Sequence changes in a minibinder against bleomycin resistance protein

The target is bleomycin resistance protein: MSLGTITPIPRSFDEAKTREFYVGFLGFKVDWEHRFEEGTPLYMQVSKDGCVLHITEHFGDCSPGAAVRIVASDVDAYQAELIAKQYKHSRPGVEDMPWGSREMSIKDPSGNRLTFFSNSPEISS

The starting binder is: GLDRAFERAEELLIEARNSPDGLYIESVIFEKDGVEYELGVYALLYDDDDLDDKDYILDSVPAADKGSKEYKTKTFDTVDDALAWARENVFN

A model of the two together, with the target as the first chain:
């Protein structure tokens, strides 16, 4: 018996800005969307490779300002990809952290913080 | 009453405007027509060097039914616009 991966549920306040950020900028895809009825809050799954998020407009699913850490096989390559898109609201950098990872921290349009990280080769060897 | 809840929302929006935090989060609990509501009052700071460059968010839902069609969320560039909307759409 083992537990699987985690699916974070960050809050969204603006559907258009959220789609621009996750799909247009970060390169995620929308897997499915759901509303209980017309005019009720949106709930959707977005994914990129093995990373799955649920984006929620529902008030109680998550407080604003969620923070998630997402392992990246090569955060420097991902950073280069994102910079090449010339997204006007974010030009993230990568930093070496004292605990042995390279990290790229980005705020989404609803105040959530995504930290993509790769472990330093010196630590892992 | 609604008048007191609106005054509290105004106080929170002014506090949010003055906040240096990247994310300001507060709320007001109030009753309208026998239903309890929660109004989230948030601010998102985009530029640490310009405290006036913020989005203000009002996030209203019946406290007992978070999927309600009465759910209302809207983003504003200014406190004055947020207050005008709240008066017409939340505290009416």
């Amino acid at each position: 018996m083992s537990l699987g991966t985690i699916t974070p549920i960050p809050r969204s306040f603006d559907e258009a800005k959220t789609r621009e950020f996750y799909v247009g900028f970060l390169g995620f895809k929308v897997d499915w969307e759901h509303r209980f009825e017309e005019g009720t809050p949106l709930y959707m799954q977005v994914s990129k490779d093995g990373c799955v998020l649920h984006i929620t407009e529902h008030f109680g699913d998550c407080s604003p300002g969620a923070a998630v850490r997402i392992v990246a096989s090569d955060v420097d390559a991902y950073q280069a990809e994102l910079i090449a898109k010339q997204y006007k609201h974010s030009r993230p950098g990568v930093e070496d952290m004292p605990w042995g990872s390279r990290e790229m921290s980005i705020k989404d349009p609803s105040g959530n913080r995504l930290t993509f990280f790769s472990n330093s080769p010196e630590i892992s060897s | 009453g609604l008048d007191r809840a609106f005054e509290r929302a105004e106080e929170l929006l002014i506090e949010a405007r003055n906040s240096p935090d990247g994310l300001y989060i507060e709320s007001v609990i109030f009753e309208k027509d026998g239903v309890e509501y929660e109004l989230g009052v948030y601010a998102l700071l985009y530029d640490d060097d310009d405290l006036d460059d913020k989005d203000y968010i009002l996030d209203s839902v019946p406290a007992a039914d978070k999927g309600s069609k009465e759910y209302k969320t809207k983003t504003f560039d200014t406190v004055d616009d947020a207050l005008a909307w709240a008066r017409e759409n939340v505290f009416n």

All structures and binding effects described here are computed predictions, and none has been measured.

Trial 1. The starting binder receives Tyr71→Gln and Lys72→Arg. Tyr71, in a loop, rests against target Pro41 and hydrogen-bonds to the backbone of target Glu57; Lys72, on strand 4, has no lasting contact. Computed binding goes up, and this variant becomes the running best. Gln71 hydrogen-bonds to the target backbone at both Glu57 and Phe59 and lies against the latter. Since Arg72 also stays unengaged, the glutamine amide is the likelier source of the gain.

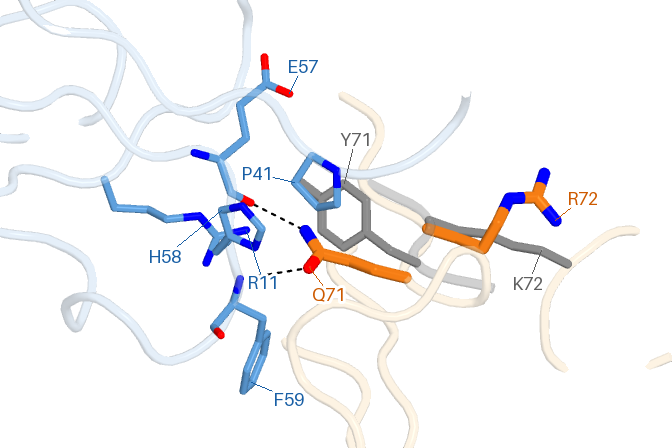
Tyr71→Gln and Lys72→Arg near target Pro41, Glu57 and Phe59, with old side chains gray, new ones orange and target residues blue. Here and below, any dashes link polar atoms that lie close in one sampled model; the description keeps to bonds found in a majority of the models.

Trial 2. Gly67→His adds a side chain at a binder loop position that only grazes target Thr40, Pro41 and His58. The predicted effect is strongly positive, and the mutation is kept. His67 lies against target His58 and Gly60 and hydrogen-bonds to target Asp61. Its flat, polar ring probably fills space that glycine leaves empty while giving the carboxylate a partner.

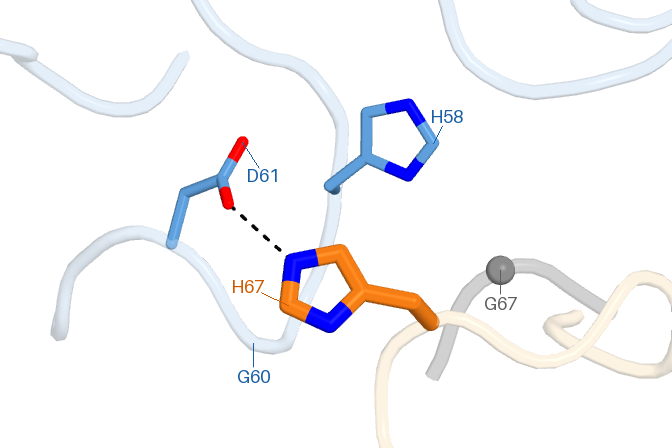
Gly67→His beside target His58, Gly60 and Asp61.

Trial 3. Gly40→Gln on binder strand 2 accompanies Asp59→Leu on strand 3. Gly40 scarcely reaches target Phe59, whereas Asp59 sits against it and forms a salt bridge with target Arg11. Computed binding goes down sharply, so the running best stands. Gln40 makes only glancing contact, and Leu59 still meets target Phe59 but cannot pair with the arginine. The lost charge pair is a likely cause, though the two mutations are not separated here.

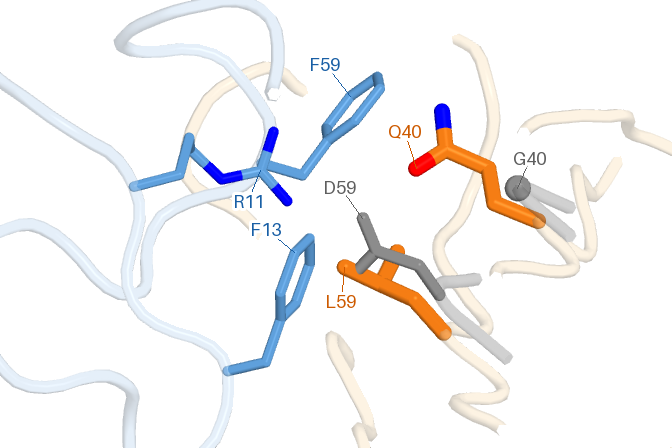
Asp59→Leu and Gly40→Gln with target Arg11, Phe13 and Phe59.

Trial 4. Gly40→Arg, at the same lightly engaged position, is paired with Lys66→His. The binder's loop residue Lys66 touches target Phe59 and shares a backbone hydrogen bond with target Gly60. The predicted effect is negative, and neither is kept. His66 preserves both interactions and Arg40 reaches target Phe59, but binder Ile25 loses target Pro64. A long side chain replacing glycine may disturb how the sheet sits.

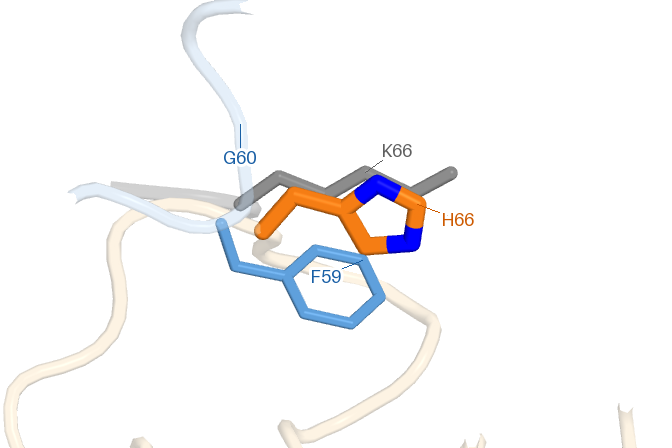
Lys66→His next to target Phe59 and Gly60.

Trial 5. The mutations are Ile25→Ala, Tyr42→Lys, Leu44→Val and Gln71→Leu. On binder strands 1 and 2, Ile25 touches target Pro64, Tyr42 target Phe13 and Pro64, and Leu44 target Ser110; Gln71 holds the target backbone. Computed binding goes down a long way, and the set is dropped. Val44 adds contacts, but Ala25 and Lys42 both miss target Pro64, and Leu71 retains only target Pro41. Lost hydrophobic cover and lost hydrogen bonds may both contribute.

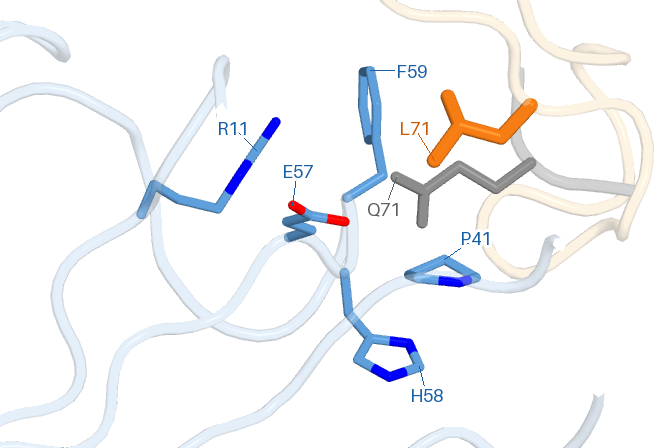
Gln71→Leu among target Pro41, Glu57, His58 and Phe59.

Trial 6. Tyr42→Phe, Leu44→Ala and Lys66→His revisit the binder positions beside target Phe13, Ser110 and Gly60, respectively, while Asp55→Ala replaces a strand 3 residue salt-bridged to target Lys17. The effect on predicted binding is negative, leaving the running best in place. Phe42, Ala44 and His66 keep their partners, but the bridge disappears. That loss need not be the cause: the smaller side chain at 44, the missing hydroxyl or the histidine could also be responsible.

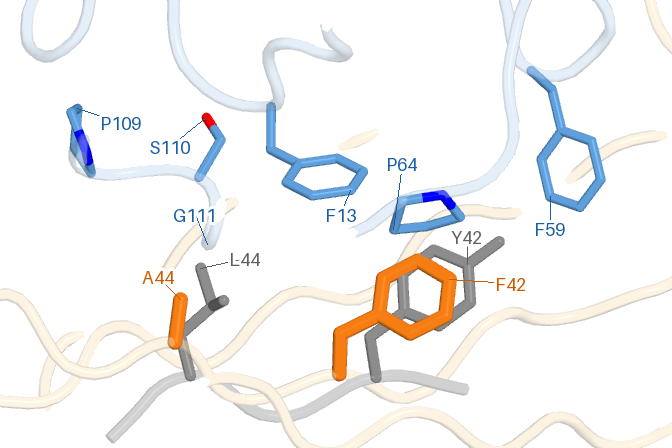
Tyr42→Phe and Leu44→Ala with target Phe13, Pro64 and Ser110.

Trial 7. This variant combines Tyr42→Met, Ile57→Met, His67→Tyr and Lys69→Thr. Binder Tyr42 and Ile57, the latter on strand 3, touch target Phe13; in the loop, His67 bonds to target Asp61 and Lys69 pairs with target Glu37. Computed binding goes down, and nothing carries forward. Both methionines retain target Phe13 and Tyr67 adds a bond to the backbone of target Gly60, but Thr69 gives up the salt bridge. That loss, or the cost of ordering two flexible methionines, may outweigh the added bond.

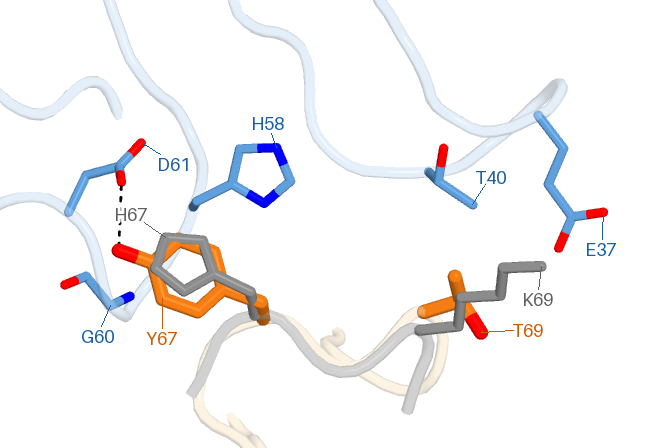
His67→Tyr and Lys69→Thr near target Glu37, Thr40, Gly60 and Asp61.

Trial 8. Leu44→Ile, Tyr46→Asn and Asp55→Thr come with the reversion Arg72→Lys. Binder Leu44 touches target Ser110, loop residue Tyr46 and Asp55 both engage target Lys17, and Arg72 has no stable partner. The predicted effect is positive, and all four enter the running best. Ile44 spans target Ser110 and Gly111, and binder Thr75 now meets target Phe13, while both bonds to target Lys17 vanish. Improved packing plausibly outweighs those polar interactions, although no single mutation can be credited.

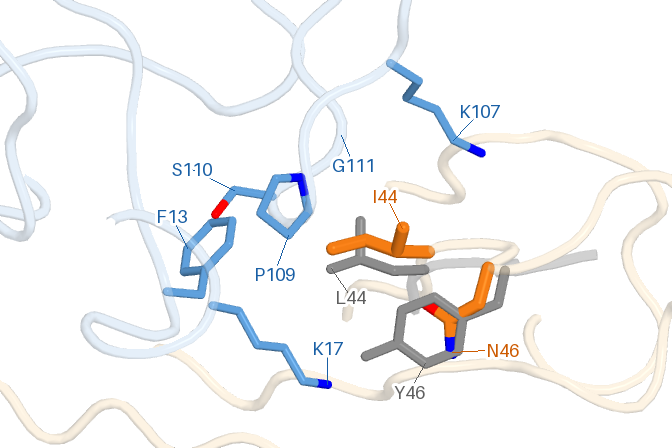
Leu44→Ile and Tyr46→Asn with target Lys17, Ser110 and Gly111.

Trial 9. The binder takes Leu2→Asn, Asp59→Glu, His67→Tyr and Gln71→Asn. Leu2, in helix 1, makes no regular target contact; the others bond to target Arg11, target Asp61 and the target backbone, respectively. A large negative effect is predicted, and the variant is set aside. Glu59 and Tyr67 maintain their bonds, but Asn71 touches only target Pro41. Being one carbon shorter than glutamine, it probably cannot reach the backbone.

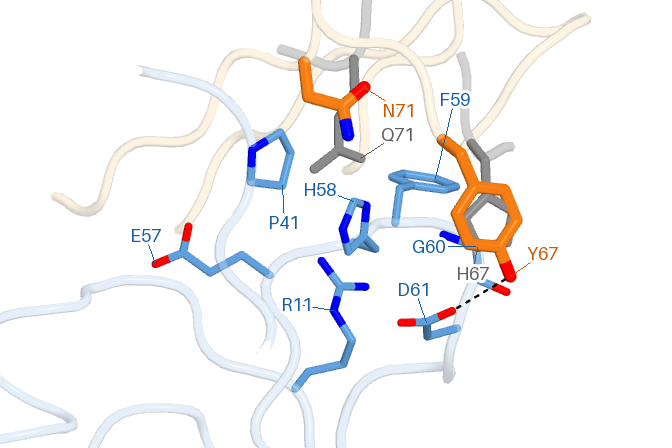
His67→Tyr and Gln71→Asn beside target Pro41 and Glu57 through Asp61.

Trial 10. Here Gln71→Asn is combined with Thr55→Glu, Lys66→Leu and Thr75→Trp. Binder Gln71 and Lys66 bond to the target backbone, Thr55 brushes target Lys17, and Thr75 on strand 4 meets target Phe13. Computed binding goes down steeply, and none is retained. Glu55 forms a salt bridge with target Lys17 and Trp75 spreads over target Phe13, Asp14 and Lys17, yet Leu66 and Asn71 lose their hydrogen bonds. The new contacts apparently cannot replace that hold on the target loop.

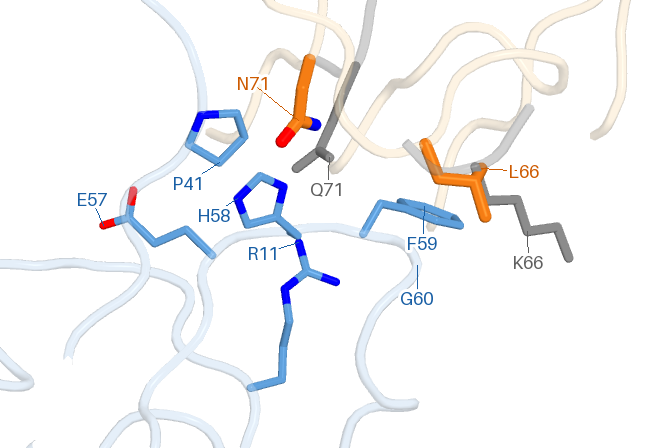
Gln71→Asn and Lys66→Leu near target Pro41, Glu57, Phe59 and Gly60.

Trial 11. Asp59→Glu alone lengthens the binder acid that contacts target Arg11 and Phe59. Computed binding is essentially unchanged, so aspartate stays. Glu59 preserves the salt bridge and also reaches target Phe13. The charge seems to matter more than the length, which suggests that this mutation is not the main liability in trial 9.

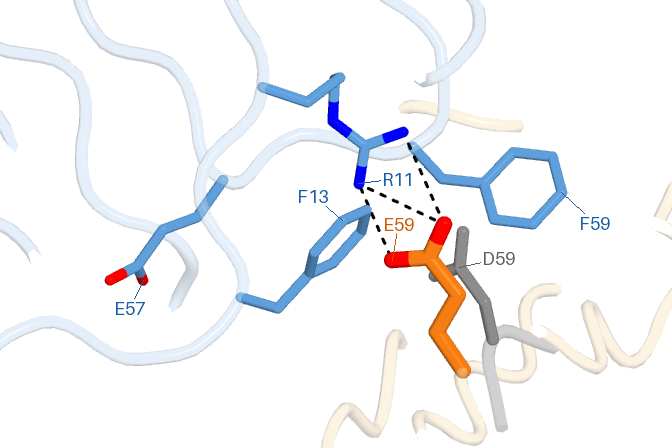
Asp59→Glu with target Arg11, Phe13 and Phe59.

Trial 12. Asn46→Gln extends a binder loop residue that has no persistent target partner. The predicted effect is neutral, and the running best keeps asparagine. Gln46 gains a hydrogen bond to the backbone of target Pro109, which may only repay the cost of shedding water and fixing a flexible side chain.

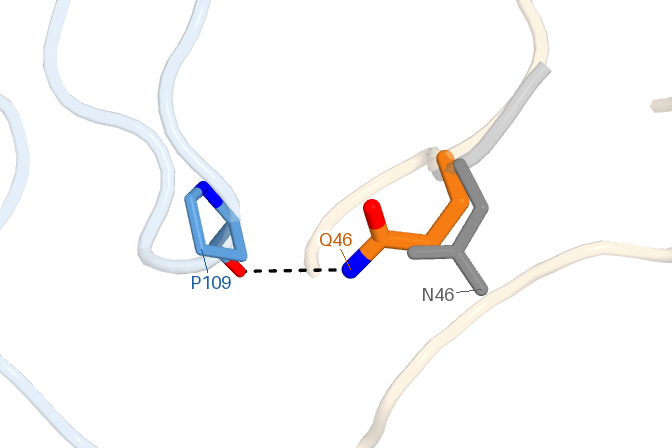
Asn46→Gln beside target Pro109.

Trial 13. Glu38→Phe, on binder strand 2, comes with Asp59→Gln. Both original residues lie against target Phe59, and Asp59 also pairs with target Arg11. Computed binding goes down, and the pair is discarded. Both replacements still touch target Phe59, and Gln59 hydrogen-bonds to target Arg11 and the backbone of target Glu57. Neutral bonds may be an incomplete substitute for the salt bridge, though Phe38 could share the blame.

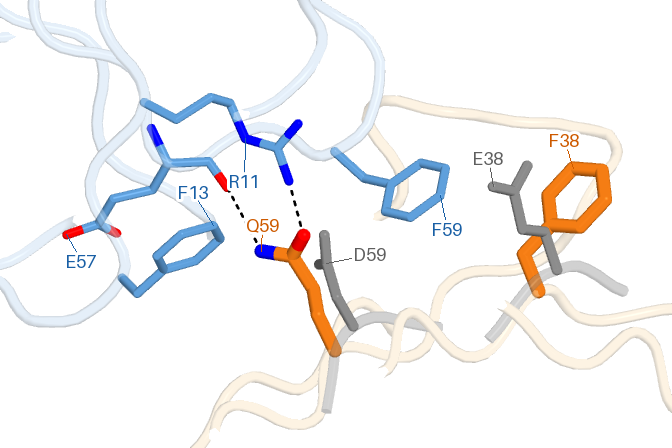
Asp59→Gln and Glu38→Phe among target Arg11, Glu57 and Phe59.

Trial 14. Val61→Phe enlarges a binder strand 3 residue resting on target Phe59. The predicted effect is negative, so valine remains. Phe61 touches the same target residue, but binder Glu38, Asp59 and Lys66 all lose contact with it. The bulky ring probably crowds out its neighbors.

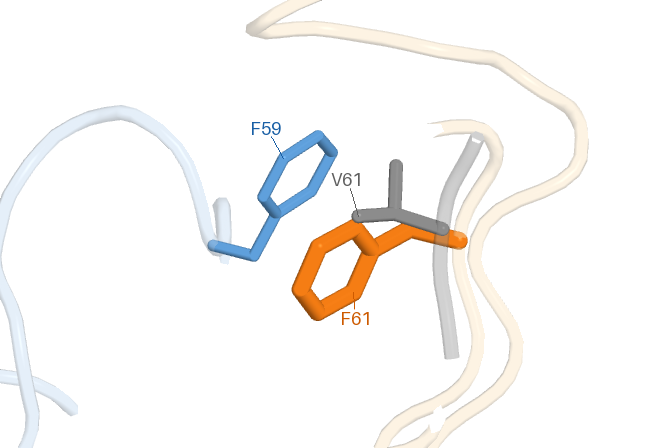
Val61→Phe against target Phe59.

Trial 15. Leu23→Ser, Glu38→Val, Ile44→Asn and Asp59→Gln are made together. Binder Leu23, on strand 1, covers target Pro64 and Gly111, Ile44 covers target Ser110 and Gly111, and both acids meet target Phe59. Computed binding goes down markedly, and the running best holds. Val38 keeps its contact and Asn44 bonds to the backbone of target Ser110, but Ser23 loses target Pro64 and Gln59 lacks the salt bridge. Reduced nonpolar contact likely compounds the missing charge.

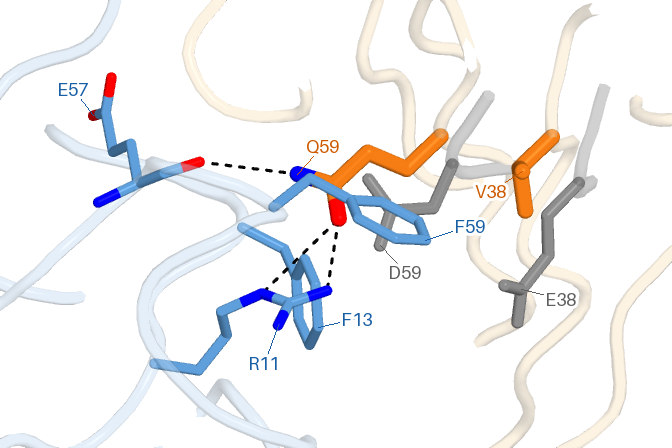
Asp59→Gln and Glu38→Val with target Arg11, Phe13, Glu57 and Phe59.

Trial 16. The mutations are Leu23→Ala, Glu38→Phe, Asp48→Ile and Thr73→Val. Binder Leu23 contacts target Pro64 and Gly111, and Glu38 target Phe59; loop residue Asp48 skims target Lys107, and Thr73 on strand 4 skims target Arg11 and Phe13. The predicted effect is strongly negative, and all are dropped. None of the replacements makes firm contact. Shortening Leu23 is a plausible cause, as in trial 15, but is not isolated.

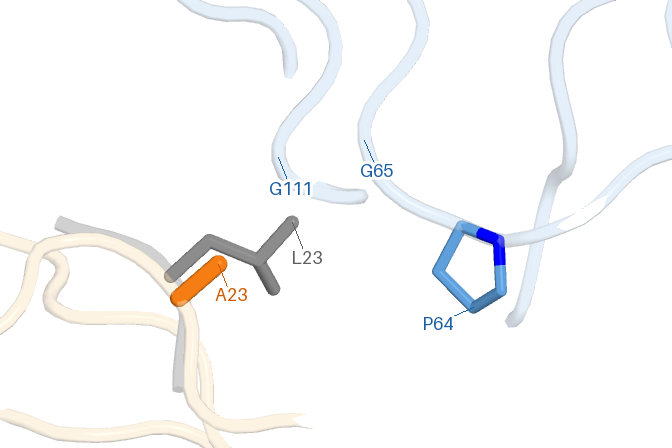
Leu23→Ala near target Pro64, Gly65 and Gly111.

Trial 17. Asp59→Leu by itself replaces the binder's salt-bridge partner for target Arg11. Computed binding goes down by a wide margin, and aspartate is retained. Leu59 touches target Phe13 and Phe59, but the bridge is gone, as are the hydrogen bonds from binder Lys66 and His67 to target Gly60 and Asp61. The acid probably both satisfies the arginine and helps position the binder loop, which would also account for trial 3.

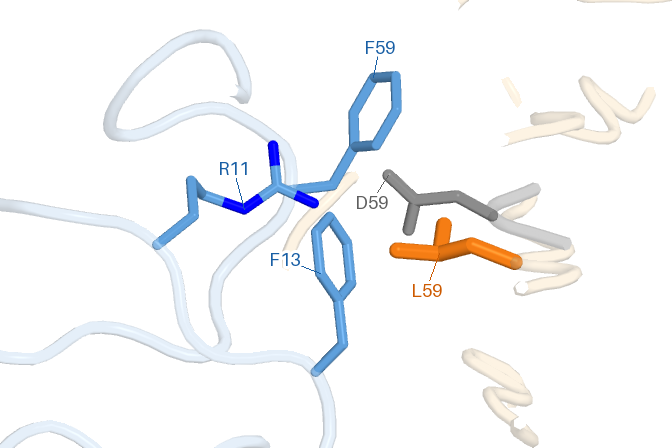
Asp59→Leu with target Arg11, Phe13 and Phe59.

The best design overall is the variant from trial 8: GLDRAFERAEELLIEARNSPDGLYIESVIFEKDGVEYELGVYAILNDDDDLDDKTYILDSVPAADKHSKEQKTKTFDTVDDALAWARENVFN

It differs from the start by Leu44→Ile, Tyr46→Asn, Asp55→Thr, Gly67→His and Tyr71→Gln. Its predicted binding is far stronger, and its interface is modelled with confidence.

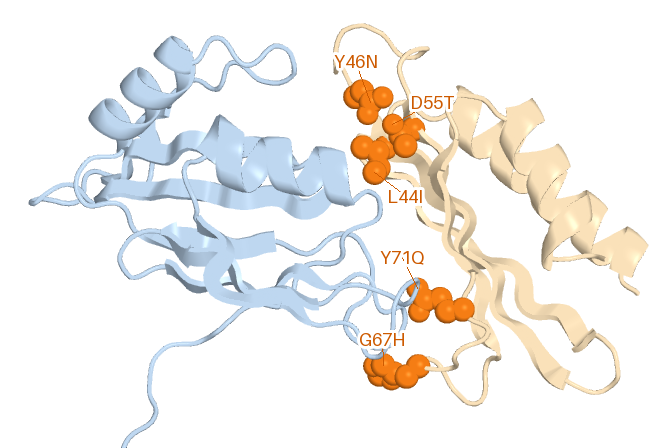
The final complex, with the target pale blue, the binder pale orange and side chains that differ from the start as orange spheres.

Against this target, the predictions favor a binder with well-placed polar groups around target Arg11 and the target stretch from Glu57 to Asp61. On the binder, that means an acid at 59, either aspartate or glutamate, histidine at 67, glutamine at 71 and a backbone hydrogen bond from position 66. They also favor hydrophobic packing from the binder's sheet: Leu23, Ile25 and Tyr42 over target Pro64, Tyr42 and Ile57 against target Phe13, Ile44 at target Ser110 and Gly111, and a compact Val61 beside target Phe59. Except for Val61, the evidence for these packing residues comes from combined mutations.

The predictions argue against removing the charge at binder position 59 or placing a bulky ring at 61. Less directly, they disfavor leucine or asparagine at 71, small residues at 23 and long ones at 40. Extra bonds to target Lys17 or Pro109 appear dispensable, so the central contacts take priority.